# Mutating a nanobody against human neuferricin

The target was the cytochrome b5 heme-binding domain of human neuferricin. All structures and binding outcomes here were computed by a model, and none was measured in an experiment.

Target sequence: FRLFIPEELSRYRGGPGDPGLYLALLGRVYDVSSGRRHYEPGSHYSGFAGRDASRAFVTGDCSEAGLVDDVSDLSAAEMLTLHNWLSFYEKNYVCVGRVT

Starting nanobody: QVQLQESGGGLVQAGGSLRLSCTTSGFTFKFYYISWFRQAPGEEREFVGEIDSSGGEIRYADSVKGRFTISRDNAKNTFYLQMNSLKTEDTAVYYCARGYAGSTDPGDPSNHDPWGQGTQVTVSS

Predicted structure:
Amino acid sequence: FRLFIPEELSRYRGGPGDPGLYLALLGRVYDVSSGRRHYEPGSHYSGFAGRDASRAFVTGDCSEAGLVDDVSDLSAAEMLTLHNWLSFYEKNYVCVGRVT
Amino acid sequence: QVQLQESGGGLVQAGGSLRLSCTTSGFTFKFYYISWFRQAPGEEREFVGEIDSSGGEIRYADSVKGRFTISRDNAKNTFYLQMNSLKTEDTAVYYCARGYAGSTDPGDPSNHDPWGQGTQVTVSS
């Protein structure tokens, strides 16, 4: 279990020479290497790799401006959606740390 | 609230064709799959295929490859399963379900919520 600063986490994008393939959701860091086809460079969800893009899971905005962790303005229903996604990642992937 | 409703089931002769529809309401399209499953009496639900709403990927179970085609009409919030060259072993209740993108096992029903009510397909010899 590790604490990641955002800069350190950003190196885990699954590319050549990268130390791994991680993403974060609501501050929890998941090793998504077993789902590599979804998250590796060039794949549809590669923008989620190496960052906490919690907001995008609800908004669908995968631009750089949308791939951010700011959820301060989300409704209770939108936060429930994020918690459902968190449950999905807890079931399918290993939590390896948190973002600090 | 997301809801899914299947339609288009019925009785068809072997070798025939049938087109199923999955109409969605309240569906946010991004980061989810629409998956088709089927269940014959006394069997577990079997994965048929899926369409990735964000990535445009389409995948099929080996048993239906080349015979079944999944497509979508985003303007109508409707997904289709075109079934050609039907066999008696295709007889089942067919379900559509919303799946979470990023799943490591698309054939795992527990990665899907909600589910439609199902539509019966019967293929006669």

Numbering runs sequentially along each chain rather than by an antibody scheme. Residues belong to the nanobody unless marked as the target's.

The starting design sat on a largely helical surface. In CDR1, F31 nestled among target Y45, F48, F57, G60, C62 and W85. In CDR2, D52 hydrogen-bonded to target Y45, and E57 formed a salt bridge with target R37. CDR3 laid Y100 against target W85 and F88 and made polar contacts with target H38, K91, N92 and Y93. This was the first baseline, the design on which variants were built until one surpassed it.

1. D52→W, R59→W and Y100→T replaced a hydrogen bond partner of target Y45, a positive charge beside target R37, and the ring on target W85 and F88. Computed binding went down sharply, and the baseline stayed. No reliable pose emerged, so the loss of the hydrogen bond or the aromatic packing was only a possible cause.

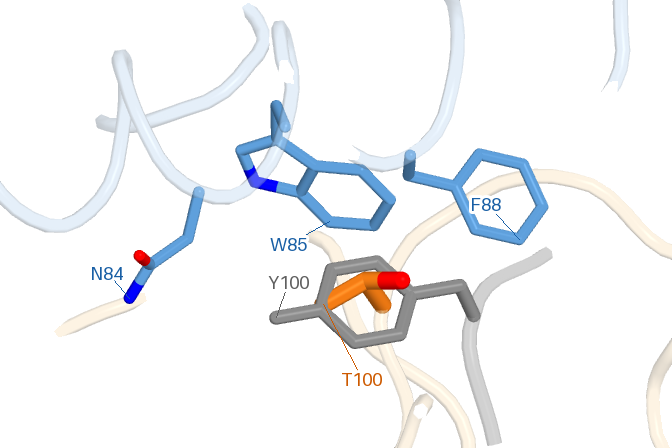
Y100→T beside target N84, W85 and F88, with the old side chain gray, the new one orange and target residues blue. These views use one predicted model apiece and draw its polar contacts as dashes; the description keeps to bonds found in a majority of the models.

2. Y33→D, S54→V and T104→L changed a tyrosine grazing target R37, H38 and Y45, a serine grazing target H44, and a threonine against target S34 and Y93. The predicted effect was neutral, and the variant was set aside. V54 gained packing against target H44 and Y45, while L104 kept the threonine's partners. Lost salt bridges to target R37 and K91 may have offset the gain.

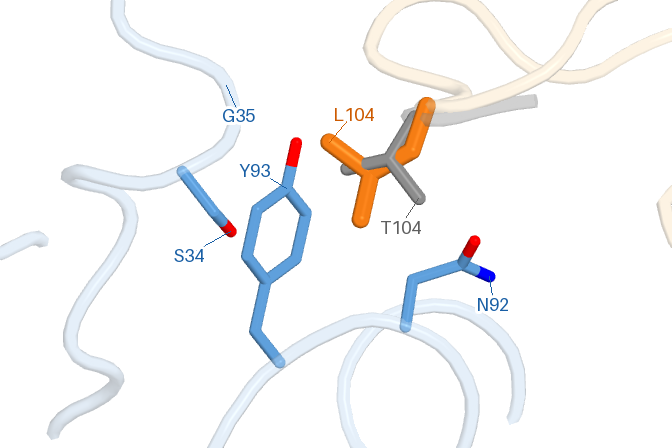
T104→L with target S34, G35, N92 and Y93.

3. F31→Q, G55→L and G102→Y altered the ring in the target's aromatic cluster, a glycine without lasting contacts, and a glycine whose backbone bonded to target Y93. This variant was expected to be a far weaker binder and was dropped. Its placement was uncertain. A polar amide may have suited the cluster poorly, or tyrosine may have crowded position 102.

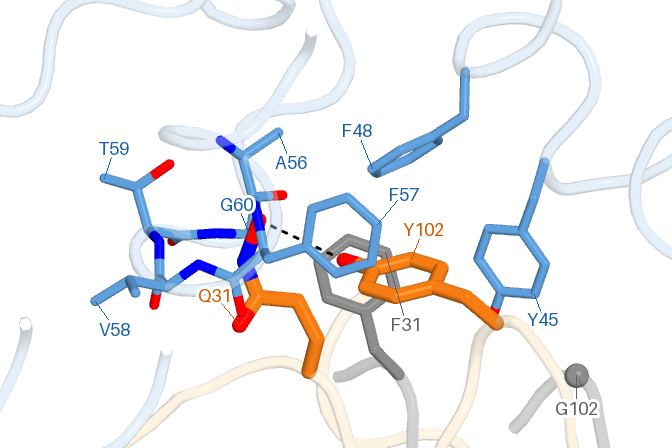
F31→Q and G102→Y, with target residues including Y45, F48, F57 and G60.

4. S54→Y, G55→V and S103→G replaced the serine near target H44, its free neighbor, and a serine touching target F88 and bonding through its backbone to target H38. The modelled interface improved, and all three mutations entered the baseline. Y54 met target Y45, V55 met target H44, and G103 kept the backbone bond. Backbone bonds also appeared from G102 to target Y39 and from T104 to target N92. Added CDR2 packing or a better-seated CDR3 could explain the gain.

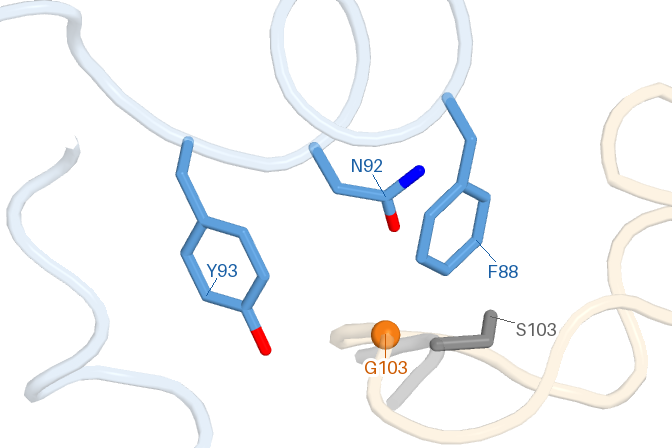
S103→G with target F88, N92 and Y93.

5. D52→L, A101→W, G102→H and N111→Q changed two residues contacting target Y45, the glycine bonded to target Y39 and Y93, and an asparagine engaging target F88, K91 and N92. The predicted effect was strongly negative, so none was kept. There was no dependable pose to inspect, but two large rings may not have fit where CDR3 ran close to the target.

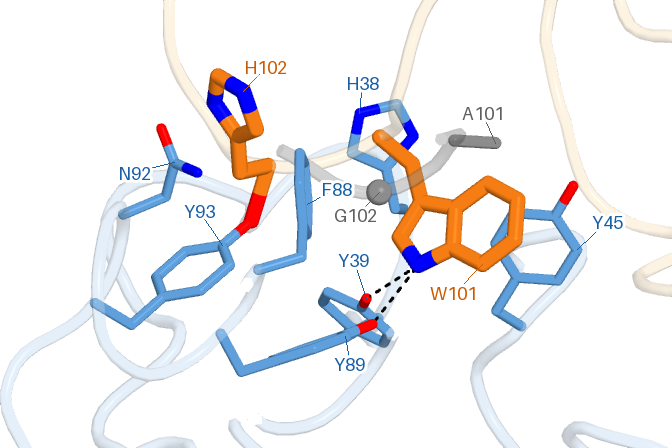
A101→W and G102→H, with target residues including H38, Y39, Y45 and Y93.

6. K30→R, S53→P and T104→P replaced a lysine bonded to the backbone of target G60, a serine with no stable partner, and a threonine contacting target S34, N92 and Y93. Computed binding went up, making this the baseline. R30 kept the lysine's contacts, P53 stayed free, and P104 packed against all the threonine's partners without its hydrogen bonds. Y54 left target Y45, and the E57 salt bridge disappeared. The contacts did not explain the gain, though prolines may have stiffened the loops favorably.

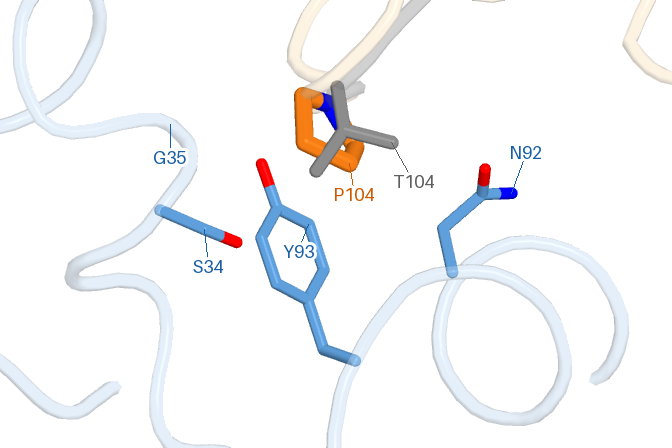
T104→P with target S34, G35, N92 and Y93.

7. F31→M, Y33→Q and Y100→W exchanged the ring in the aromatic cluster, one brushing target R37 and H38, and one on target N84, W85 and F88. The set was expected to reduce affinity and was discarded. M31 kept the aromatic partners but missed target G60 and C62, while W100 lost target N84. Hydrogen bonds to target K91 also went, suggesting that hydrophobic replacements of a different shape fitted less well.

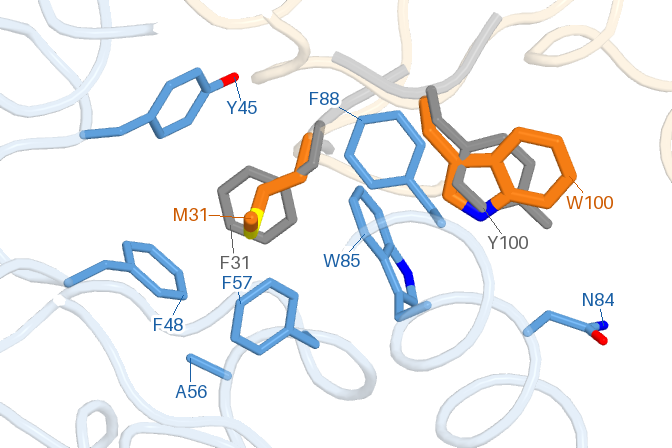
F31→M and Y100→W, with target residues including Y45, F48, F57, W85 and F88.

8. F29→D and G56→D changed residues without lasting contacts, and P106→Y changed one skimming target R37. Computed binding was about level, and the baseline held. Neither aspartate found a partner, but Y106 packed against target R37 and hydrogen-bonded to it. Lost bonds to target G60 and K91 perhaps cancelled that benefit.

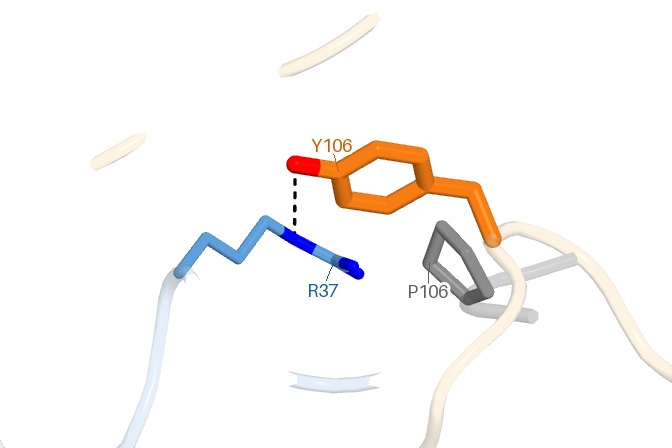
P106→Y with target R37.

9. Y33→V altered the ring near target R37 and H38, while V55→G and P104→T reverted the valine on target H44 and the proline on target S34, N92 and Y93. The modelled interface deteriorated, and the baseline stood. G55 made a backbone bond to target H44, T104 regained its bonds to target N92, and the E57 salt bridge returned. Valine's packing or proline's rigidity may have mattered more than these polar contacts, although Y33→V could also have contributed.

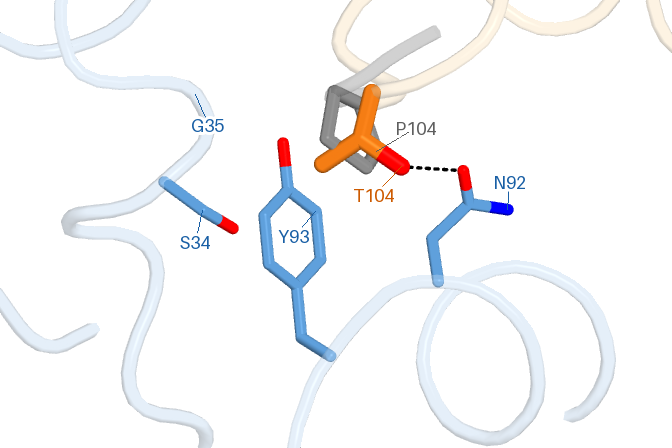
P104→T with target S34, G35, N92 and Y93.

10. D52→L, G102→N and N111→M replaced the hydrogen bond partners of target Y45, of target Y39 and Y93, and of target K91 and N92. Computed binding went far down, and the variant was rejected. N102 kept the backbone bonds and added contacts with target W85, F88 and Y89. L52 and M111 offered only packing, so their lost hydrogen bonds, or strain from a side chain at 102, may have outweighed the additions.

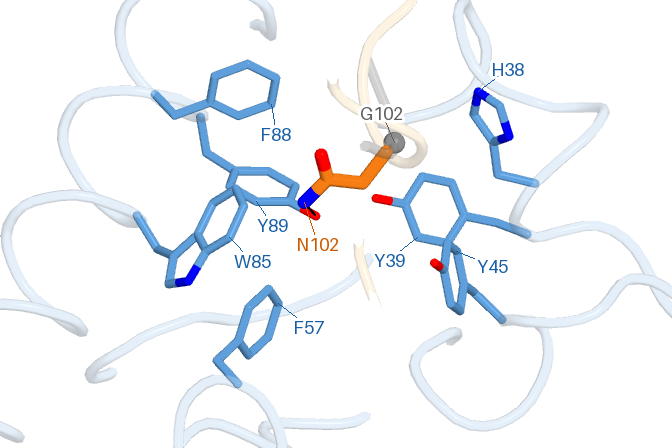
G102→N, with target residues including Y39, W85, F88 and Y89.

11. F29→D, D52→E, P106→Y and D113→G changed the aspartate bonded to target Y45, the proline near target R37, and two residues without stable contacts. Predicted affinity barely moved, so nothing was carried forward. D29 touched target T81 and bonded to target W85, E52 added packing to the bond with target Y45, and Y106 engaged target R37 and H38. However, Y32 left target W85 and R30 lost its bond to target G60, which suggested an even trade.

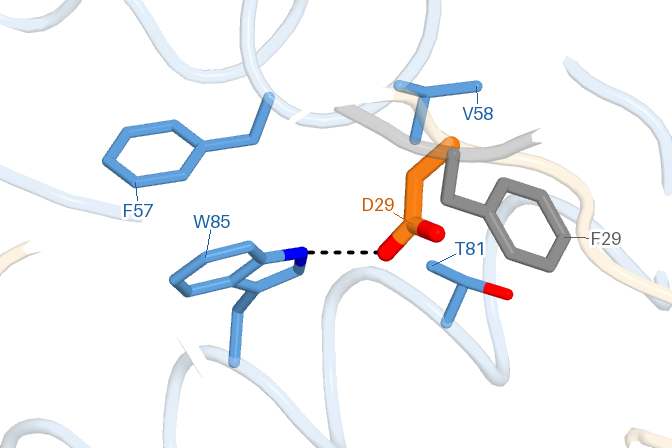
F29→D with target F57, V58, T81 and W85, the old nanobody overlaid on the new pose.

12. Y54→H, V55→I, G99→S and G102→L altered the valine on target H44, the glycine bonded to target Y39 and Y93, and two unengaged residues. A much weaker binder was expected, and the baseline remained. I55 still touched target H44. L102 kept the backbone bonds and pressed against target H38, Y45 and W85, but Y100 lost target N84 and A101 lost target Y45. The leucine plausibly displaced its neighbors.

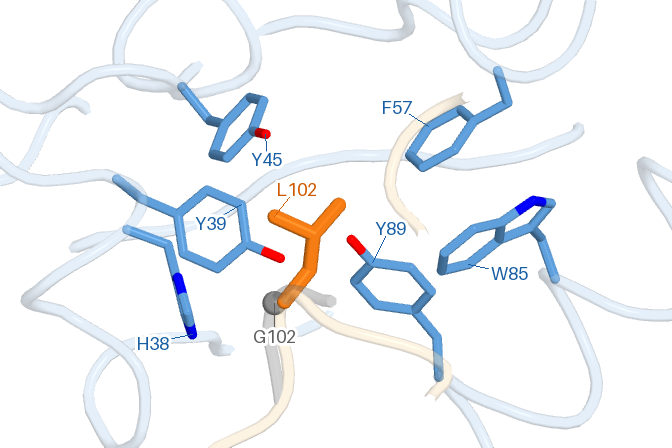
G102→L, with target residues including H38, Y39, Y45 and W85.

13. F31→L, Y32→I, G103→W and P104→S replaced two rings touching target W85, the glycine bonded to target H38, and the proline on target S34, N92 and Y93. Together they were expected to reduce affinity greatly, and none was retained. The model settled on no trustworthy arrangement. Disturbing CDR1 packing and CDR3 shape at once may have been too much.

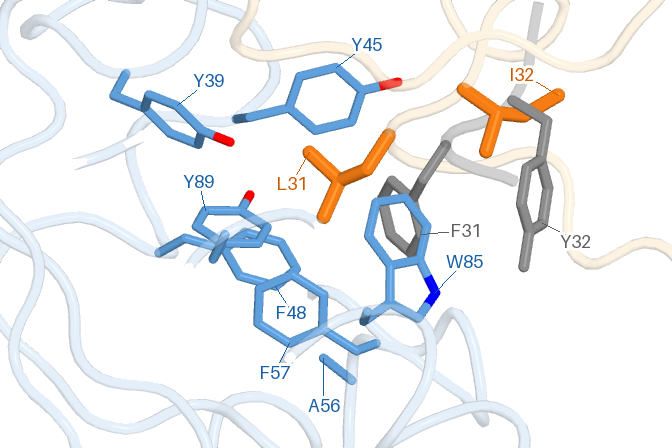
F31→L and Y32→I, with target residues including Y45, F48, F57 and W85.

14. R30→Q, Y54→N and Y100→S changed the arginine bonded to target G60, a free tyrosine, and the ring on target N84, W85 and F88. The modelled interface deteriorated severely, leaving the baseline in place. Q30 touched target G60 without a hydrogen bond, and N54 only brushed target Y45. S100 still reached target W85 and F88, but so small a side chain probably covered them poorly.

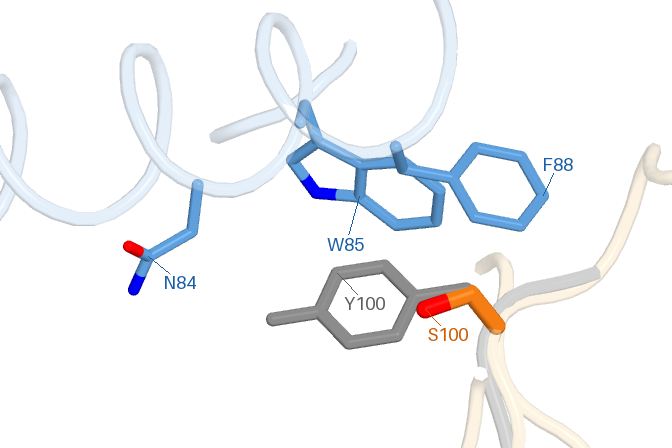
Y100→S with target N84, W85 and F88.

15. F29→D, Y33→T, D52→E and G56→D changed the tyrosine grazing target R37 and H38, the aspartate bonded to target Y45, and two residues lacking steady partners. The predicted effect was slightly positive, and all four were kept. D29 and E52 made the same contacts as in variant 11, with the same losses at R30 and Y32, and in both variants T28 bonded to target T81. T33 and D56 had no lasting partners, so the contacts left the small advantage unexplained.

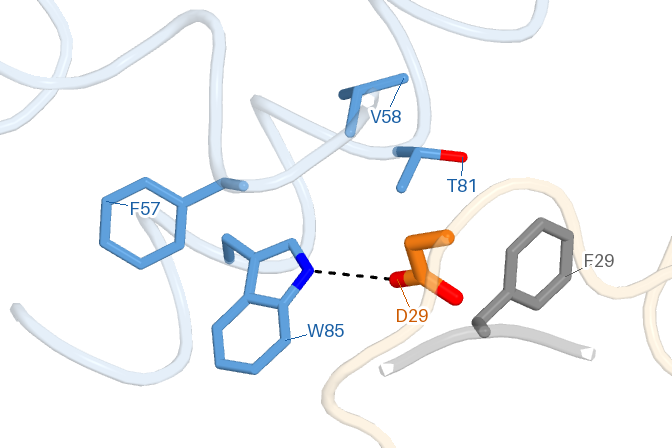
F29→D with target F57, V58, T81 and W85.

Variant 15 was the best design overall and was expected to be a far stronger binder than the start. It carried F29→D, K30→R, Y33→T, D52→E, S53→P, S54→Y, G55→V, G56→D, S103→G and T104→P, and its interface was predicted with confidence.

Final nanobody: QVQLQESGGGLVQAGGSLRLSCTTSGFTDRFYTISWFRQAPGEEREFVGEIEPYVDEIRYADSVKGRFTISRDNAKNTFYLQMNSLKTEDTAVYYCARGYAGGPDPGDPSNHDPWGQGTQVTVSS

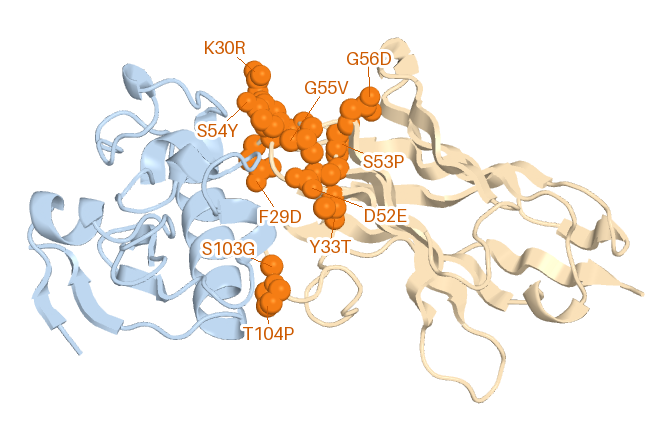
The final complex, with the target pale blue, the nanobody pale orange and side chains that differ from the start as orange spheres.

Because mutations always came in groups, the preferences of this target are inferences. The predictions favored two aromatic anchors: F31 among target Y45, F48, F57 and W85, and Y100 on target N84, W85 and F88. They also favored a compact A101, G102, G103 and P104 stretch, whose backbone bonded to target H38, Y39 and Y93. Around that core, they favored an acid at 52 for target Y45, valine at 55 for target H44, and polar S110 and N111 for target K91 and N92.

The predictions argued against replacing either anchor, putting a hydrophobic residue at 52, or adding a side chain at 102, since every variant that did so lost computed binding. Extra contacts with target R37 brought no consistent predicted benefit.